A nanobody against an FMN-binding negative transcriptional regulator

The target, an FMN-binding negative transcriptional regulator: MYTPPHFAVTDRSRLLHLIAAHPLASLVQSTKAGLSANVIPLYWVDDGSELGVLRGHVARKNPLWQEADSAILALFQAGNGYVSPSFYPSKASDPRVVPTWNYALVQIKGALRAMDDTAEVRAIVSHMTAQHEAGRERPWHIDEAPADFMQKMLAAIVGIEIKIEQISGKFKLSQNQSAENQAGIAAQLAAPWARGIIDANQ

The starting nanobody (VHH): EVQLVESGGRLVRTGGSLRLSCAASGSLFGFKHMGWFRQAPGKEREVVALILILEGRTWHADFVKGRFTISRDNAKNTVYLQMNSLKPEDTAVYYCAAQSFPTGKNYWGQGTQVTVSS

Here is the predicted structure of the unmutated complex.
Amino acid sequence: MYTPPHFAVTDRSRLLHLIAAHPLASLVQSTKAGLSANVIPLYWVDDGSELGVLRGHVARKNPLWQEADSAILALFQAGNGYVSPSFYPSKASDPRVVPTWNYALVQIKGALRAMDDTAEVRAIVSHMTAQHEAGRERPWHIDEAPADFMQKMLAAIVGIEIKIEQISGKFKLSQNQSAENQAGIAAQLAAPWARGIIDANQ
Amino acid sequence: EVQLVESGGRLVRTGGSLRLSCAASGSLFGFKHMGWFRQAPGKEREVVALILILEGRTWHADFVKGRFTISRDNAKNTVYLQMNSLKPEDTAVYYCAAQSFPTGKNYWGQGTQVTVSS
């Protein structure tokens, strides 16, 4: 991933927070038939290795898990936004401005393995359910479903694990602009929302 | 479901300082925008300060510029409003609000009362 130095993010905590907030990854796999893409929720685990692992699950009929140790590219994207040259107050005195896009991205390279043990699959589903239910007043738990139904559902899925070999971030967020221009961008991107949310509450 | 919980509102004297907190139930990176709003008795709700979460960039209304500062702590999933040089006109209920990134859904906190006595 091409990353100019002032957009590069190497702080592990910031990268992992982005993954946790935007867990729905675009997963690219190199297969014998060429590149293949899937959209899969993943979560990070500190397994004691240098970079940890990502875990998730797929339908058993999805061929993703069948190619052992396949090379994986996982992309976690947080936000995008078009930045018009009209958002820059400095344009009035210096018209040397062009449009761009703001975005934040975490890229992971790693190797995929299947986790097809029933206890492992249940643990993955349990963890993901707990993670996404945690903010609710009455979190749903997998024990609320009938045991025989849950057993059939778990048999229809396969767990996956990605051993992380490389992790990198690119946060292109206008941080290279002057304080004046960054304030102008903030006003233009957020002011319509602020007006709209007040009006809707009336 | 996202929850926003404000705290820190209380009675302070004119010229005093106060820090409001807005704790989110999940990562701040799940939001596109967050902000502080206020509503005084008999007045319409108005925007005080905004933050673009991914950009880390802030905006402040002219009537609070130089006195109030919005900030955040991503590790604690919390947004702050530092309020300095407080005036009786700043007396209001202060609300935290956020816009969810994927859906654009909006969330409000319950509000916290700030009272500035002369």

The site included a largely nonpolar helical surface, where target A190, W193, A194 and I197 met binder H33, F37, V47, L50, A97, Q99, N106 and W108. The binder's CDR2 extended to target L173 and Q182, while CDR1 and CDR3 both reached target H22. All structures and binding effects described here came from computation rather than measurement. Residues are numbered sequentially along each chain, not by an antibody scheme. Each candidate was made from the current lead, initially the starting nanobody, and compared with it.

1. With L50M/A97M, predicted binding went down. Binder L50 had rested against target A190, W193 and A194, and the small A97 against W193. The candidate could not be placed reliably, so crowding of that tryptophan by two longer side chains was only a possible explanation.

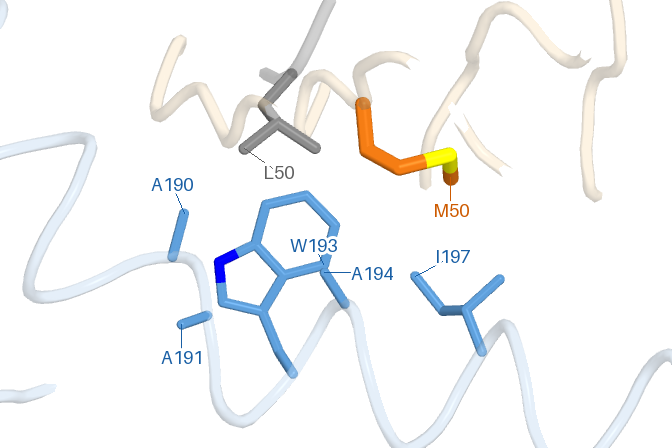
L50M near target A190, W193 and A194, with the old side chain gray, the new one orange and target residues blue. In every panel, a dashed line is a polar contact in that particular model; some don't hold up in repeat predictions, and the text doesn't count them.

2. With F29I/N106M, the binder was predicted to hold the target less firmly. Binder F29 had lain against target H17, with a backbone hydrogen bond to H22, while binder N106 had hydrogen-bonded to target W193 and touched I197. No dependable complex emerged, but methionine would be a poor substitute for asparagine's hydrogen-bonding amide.

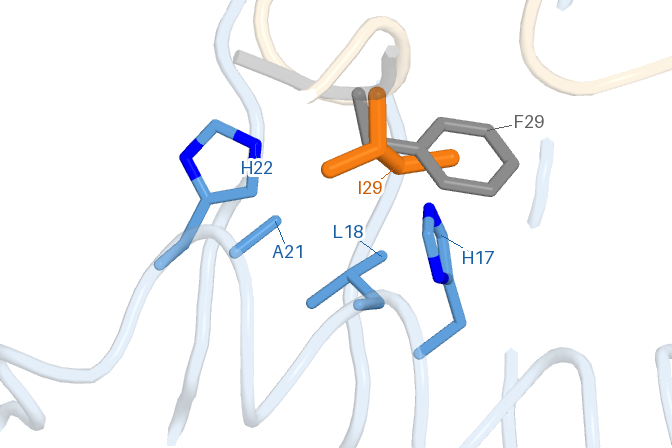
F29I beside target H17, L18, A21 and H22.

3. The sequence containing H33L/L54M/F101Y/N106Y was computed to bind more loosely. The replaced residues had spanned the site, from target H22 and A78 to W193 and I197. With the new arrangement uncertain, the loss could not be traced to any one mutation.

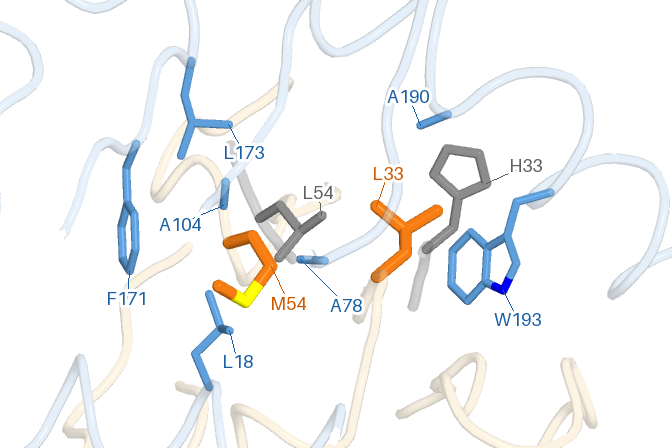
L54M and H33L with target A78, L173, A190 and W193.

4. Modelled binding fell with F31L/H33P/F101Q/T103Y. Binder H33 had met target A190 and W193, and binder F101 had covered target H22, A78 and G79; the other two positions had no stable partner. Removing those aromatic rings may have mattered, but no trustworthy geometry was available to confirm it.

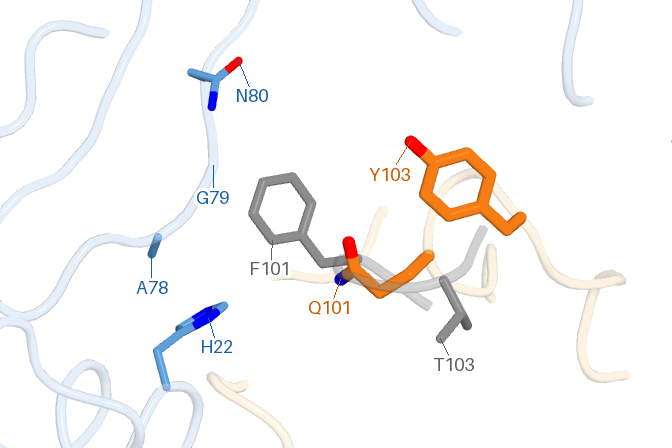
F101Q and T103Y, overlaid on the earlier pose, near target H22, A78 and G79.

5. With E55Y/A97W/F101T/N106Y, the expected hold on the target was less firm. Binder A97 and N106 had both adjoined target W193, where two bulky aromatics may not have fitted. Contacts with target L173 and the H22 region were also at stake, and the candidate's placement remained unresolved.

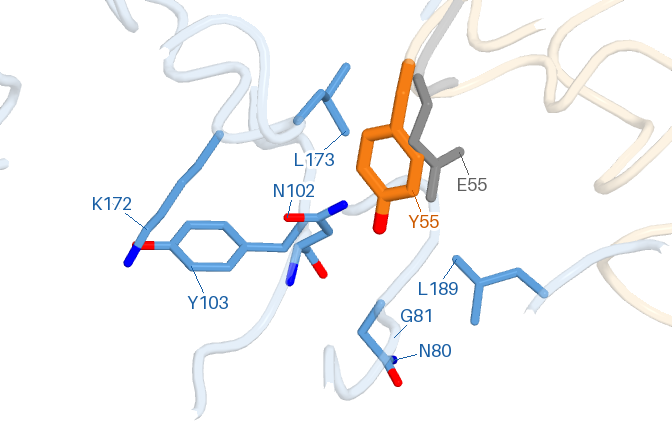
E55Y, overlaid on the earlier pose, near target N102, L173 and L189.

6. The sequence containing H33V/L54Y bound with about the same predicted tightness. Binder Y54 kept leucine's contacts with target A78 and L173, added L18, A104 and F171, and hydrogen-bonded to H22. Binder V33 retained target W193 but lost A190, while binder E1 gained a salt bridge to target R136. The richer contacts brought no net advantage, and the starting nanobody remained the current lead.

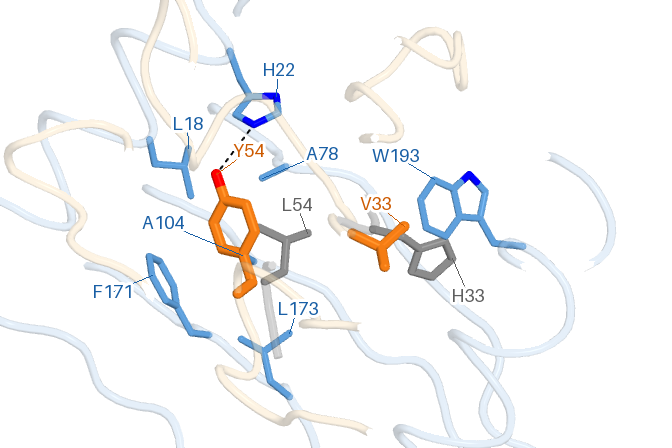
L54Y and H33V with target H22, A78, F171, L173 and W193.

7. With L50I/R57L, predicted binding rose sharply, and this candidate became the current lead. Binder L57 gave up arginine's hydrogen bond to target Q182 but still lay against that residue and now reached I185; binder W59 gained target A186. Binder I50 kept target A190 and W193 while losing A194. Replacing a charge with hydrocarbon beside a nonpolar helix face plausibly helped, although the two mutations were not tested separately.

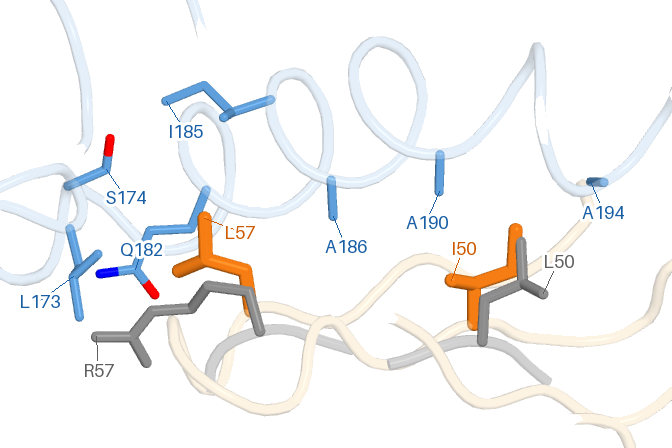
L50I and R57L with target Q182, I185, A190 and A194.

8. With H33N/L52F/Q99G/Y107A, the modelled binder held the target far less firmly. It shifted position, and binder residue 52 left target A186 and L189 for W193. Binder residues 33, 97 and 99 all lost that tryptophan, while L54 and L57 parted from target L173 and I185, respectively. The packing around W193 appeared to have been disrupted as a whole.

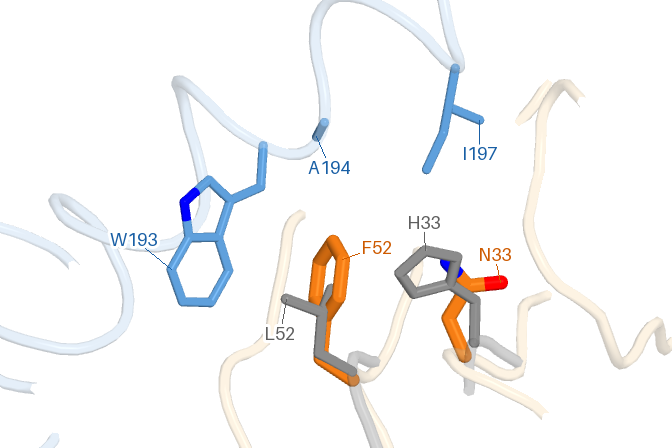
L52F and H33N near target W193, A194 and I197, with the old binder overlaid on the new pose.

9. The sequence containing F31M/P102Q was predicted to bind more tightly and became the current lead. Neither residue at binder position 31 made a lasting contact in this comparison. Binder Q102 only grazed target A21, as proline had, along with P23. The contacts did not explain the gain.

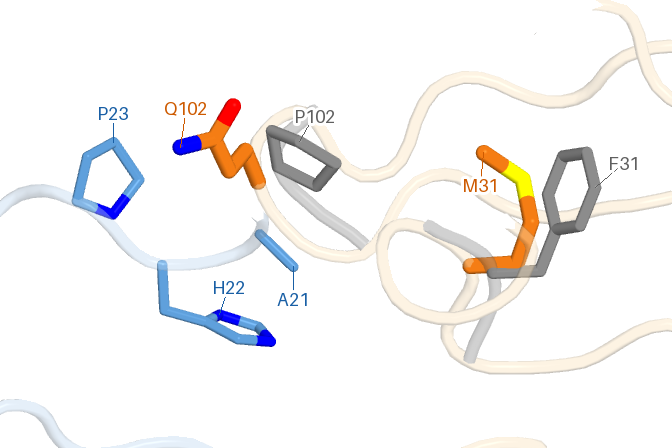
P102Q and F31M with target A21, H22 and P23.

10. Computed binding went down with L54Q/T58G. Binder L54 had nestled among target A78, A104 and L173, whereas glutamine made a hydrogen bond to the backbone of target G79. That was probably a poor exchange for nonpolar burial. Binder position 58 stayed peripheral, though glycine may also have loosened CDR2.

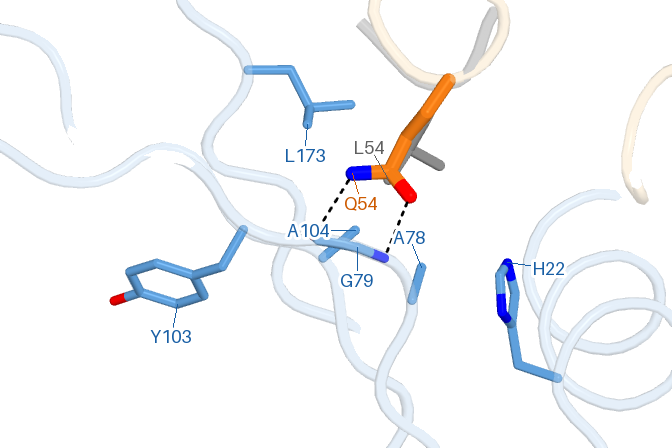
L54Q among target A78, G79, A104 and L173.

11. With I50M/E55Y, the binder was expected to hold the target less firmly. Binder M50 still met target A190 and W193. Binder Y55 kept target L173 and added L189 and N102, hydrogen-bonding to the latter. However, binder L57 lost target I185, which suggested that gains at one CDR2 position could cost a neighbour its fit.

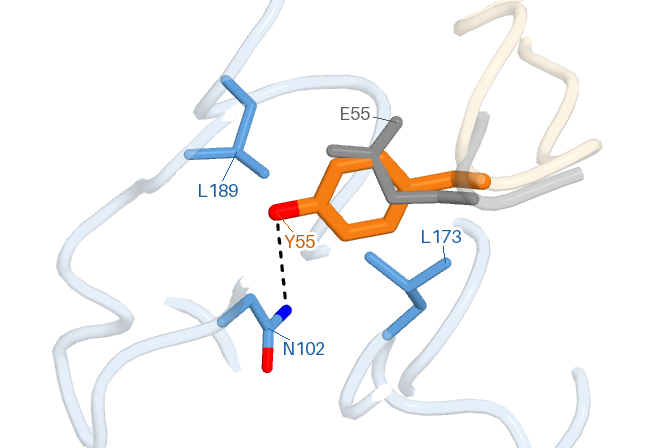
E55Y beside target N102, L173 and L189.

12. The sequence containing L52V/E55F/Q99N/Q102L bound more loosely in the prediction. Binder F55 added target N102 and L189, but neighbouring L54 lost target L173 while gaining G79. The shorter binder V52 and N99 kept their partners, and L102 had none. An aromatic at 55 again accompanied a lost CDR2 contact, without being isolated as the cause.

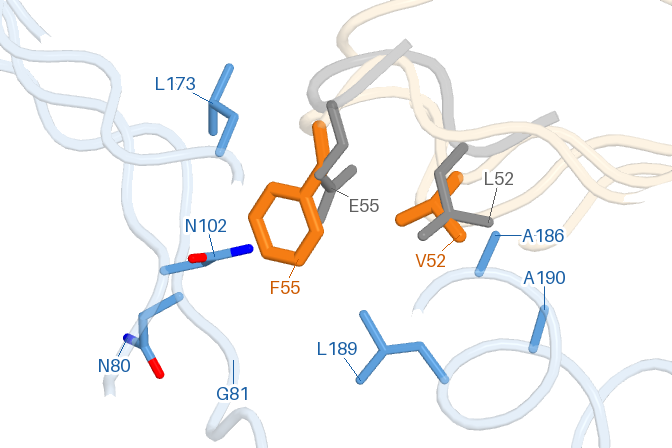
E55F and L52V with target N102, L173, A186 and L189.

13. With I50R/A97Y, predicted binding dropped steeply. Both original binder residues had touched target W193, and I50 had also met A190. No reliable complex was obtained, but burying a charge there while replacing a methyl group with a bulky aromatic seemed a likely cause.

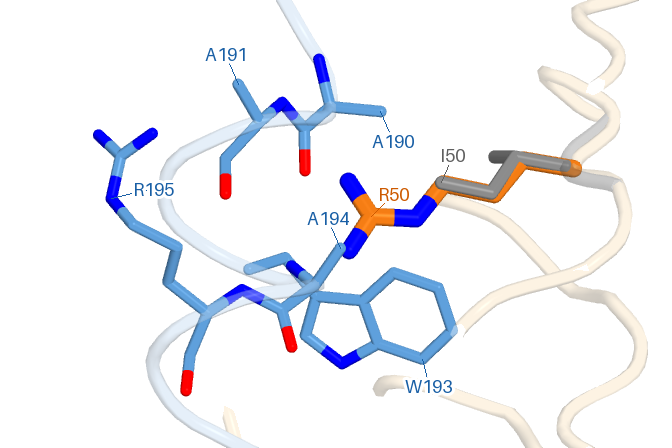
I50R, overlaid on the earlier pose, near target A190, W193 and A194.

14. With F29Q/L57F, the modelled binder held the target about as firmly, and the current lead stood. Binder Q29 preserved contact with target H17, and binder S25 gained a backbone hydrogen bond from target G135. Binder F57 kept target Q182 and I185 and added S174, suggesting room for a larger nonpolar group.

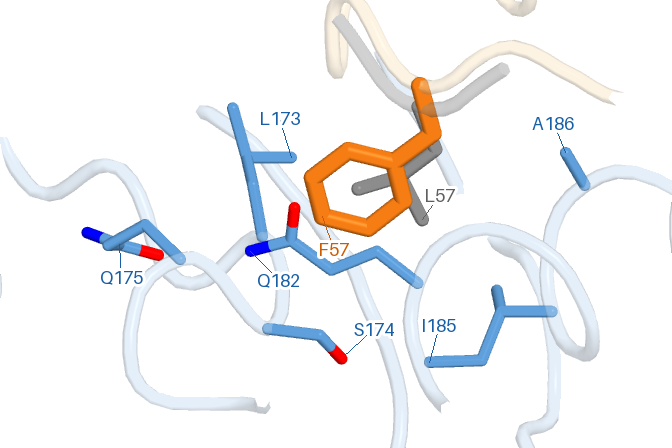
L57F beside target S174, Q182 and I185.

15. The sequence containing I50L/Q99F bound with essentially unchanged computed tightness and was not adopted. Restoring binder L50 recovered target A194, while binder F99 lay against target W193 as glutamine had. Both mutations appeared tolerated, unless their effects had cancelled.

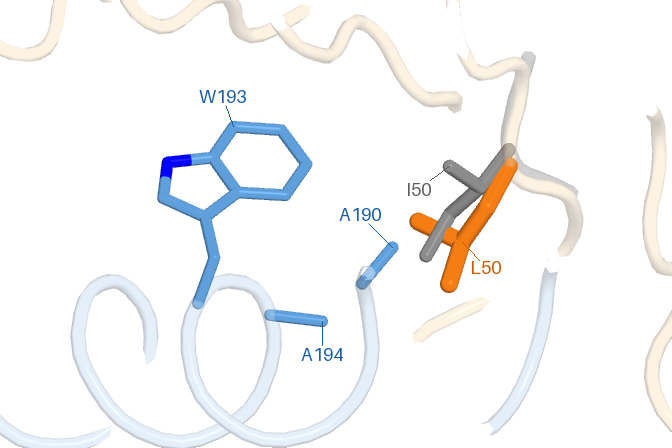
I50L against target A190, W193 and A194.

16. Expected binding fell greatly with L57E/Q99N. Binder L57 had leaned on target Q182 and I185, and binder Q99 on target W193. The candidate's orientation was uncertain. A carboxylate at 57 would be costly to bury beside I185, consistent with the earlier gain when arginine was removed, though shortening residue 99 may have contributed.

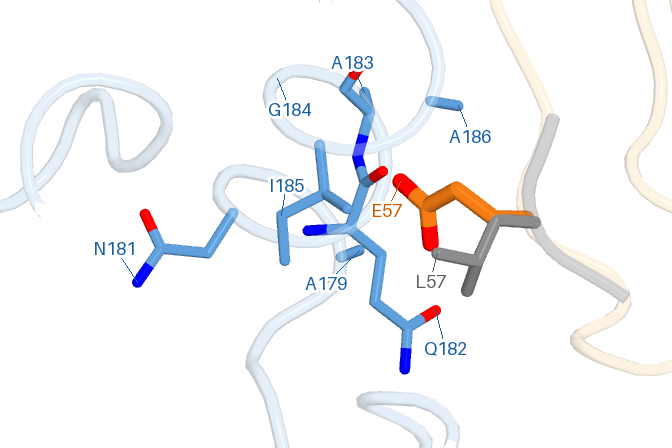
L57E, overlaid on the earlier pose, near target Q182, I185 and A186.

17. With H33P/I50L/F101Q/T103Y, the binder was predicted to hold the target more firmly, making this the current lead. Binder L50 regained target A194, and binder F29 gained target A21. Yet binder P33 kept only target W193, Q101 merely brushed target H22, binder Y103 had no stable partner, and binder E1 approached the like charge of target E137. These contacts hardly explained the improvement. Three of the mutations had appeared in candidate 4, so the surrounding sequence seemed to matter.

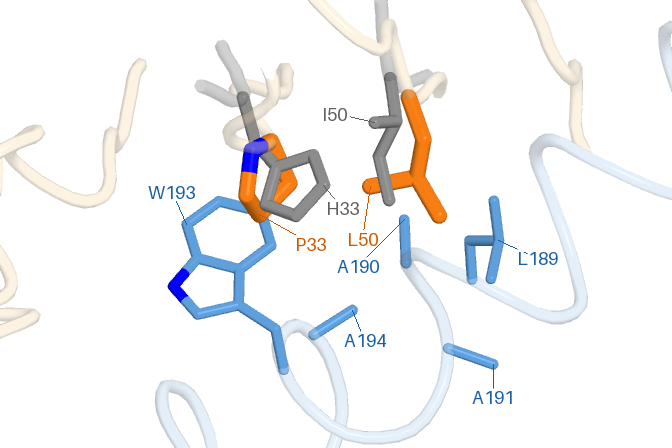
I50L and H33P with target A190, W193 and A194.

18. The sequence containing S27Q/M31T was computed to bind far more loosely. In the current lead, binder M31 had by now settled against target G79, N80, N102, Y103 and L173; threonine reached only G79. Binder L50 also lost target W193. A new hydrogen bond from binder Q27 to the backbone of target A21 did not compensate, and the loss of methionine's long, flexible side chain was the likelier cause.

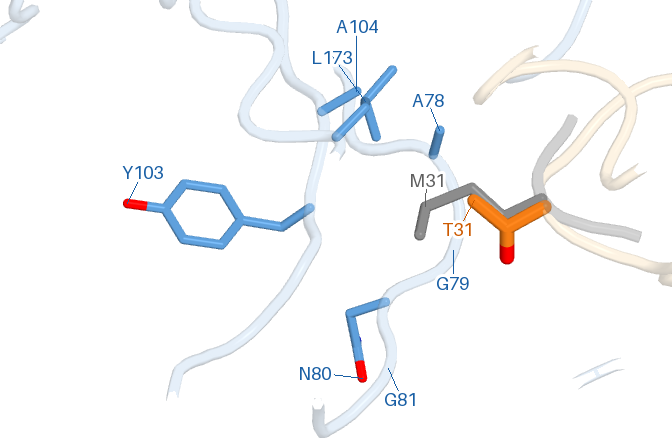
M31T near target G79, N80, Y103 and L173.

The best design was candidate 17, whose predicted binding far exceeded that of the start and whose interface was modelled with confidence. It carried F31M/H33P/R57L/F101Q/P102Q/T103Y, position 50 having returned to leucine.

Its sequence: EVQLVESGGRLVRTGGSLRLSCAASGSLFGMKPMGWFRQAPGKEREVVALILILEGLTWHADFVKGRFTISRDNAKNTVYLQMNSLKPEDTAVYYCAAQSQQYGKNYWGQGTQVTVSS

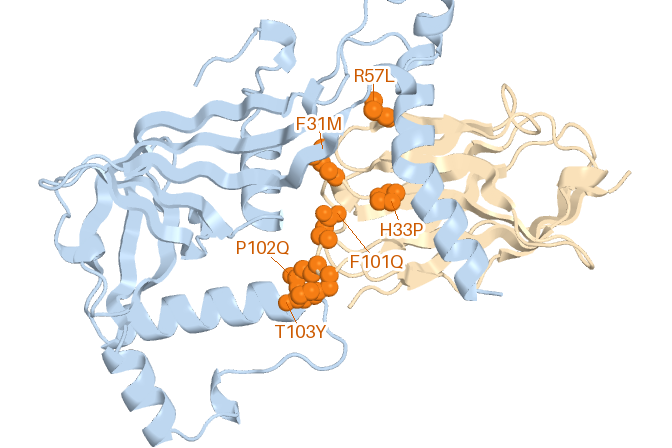
The whole final complex, with the target pale blue, the binder pale orange and side chains that differ from the start as orange spheres.

Because every candidate combined mutations, preferences at single positions remained inferences. The predictions favored a close, mostly nonpolar fit around target W193, A194 and I197. On the binder, this meant keeping framework F37, V47 and W108, which were never varied, with leucine or isoleucine at 50, a small alanine at 97 and the hydrogen-bonding N106. Proline was accommodated at 33, and glutamine or phenylalanine at 99. Farther along the site, they favored leucine or phenylalanine at binder 57 against target Q182 and I185, leucine or tyrosine at binder 54 near target L173, and methionine at binder 31 to reach the patch around target N80 and Y103.

The predictions disfavored candidates with arginine or methionine at binder 50, a charge at 57, bulk at 97, shorter residues at 99, glutamine at 54, threonine at 31 or aromatics at 55. New hydrogen bonds and extra contacts did not reliably improve predicted binding, especially when existing nonpolar packing was lost alongside them.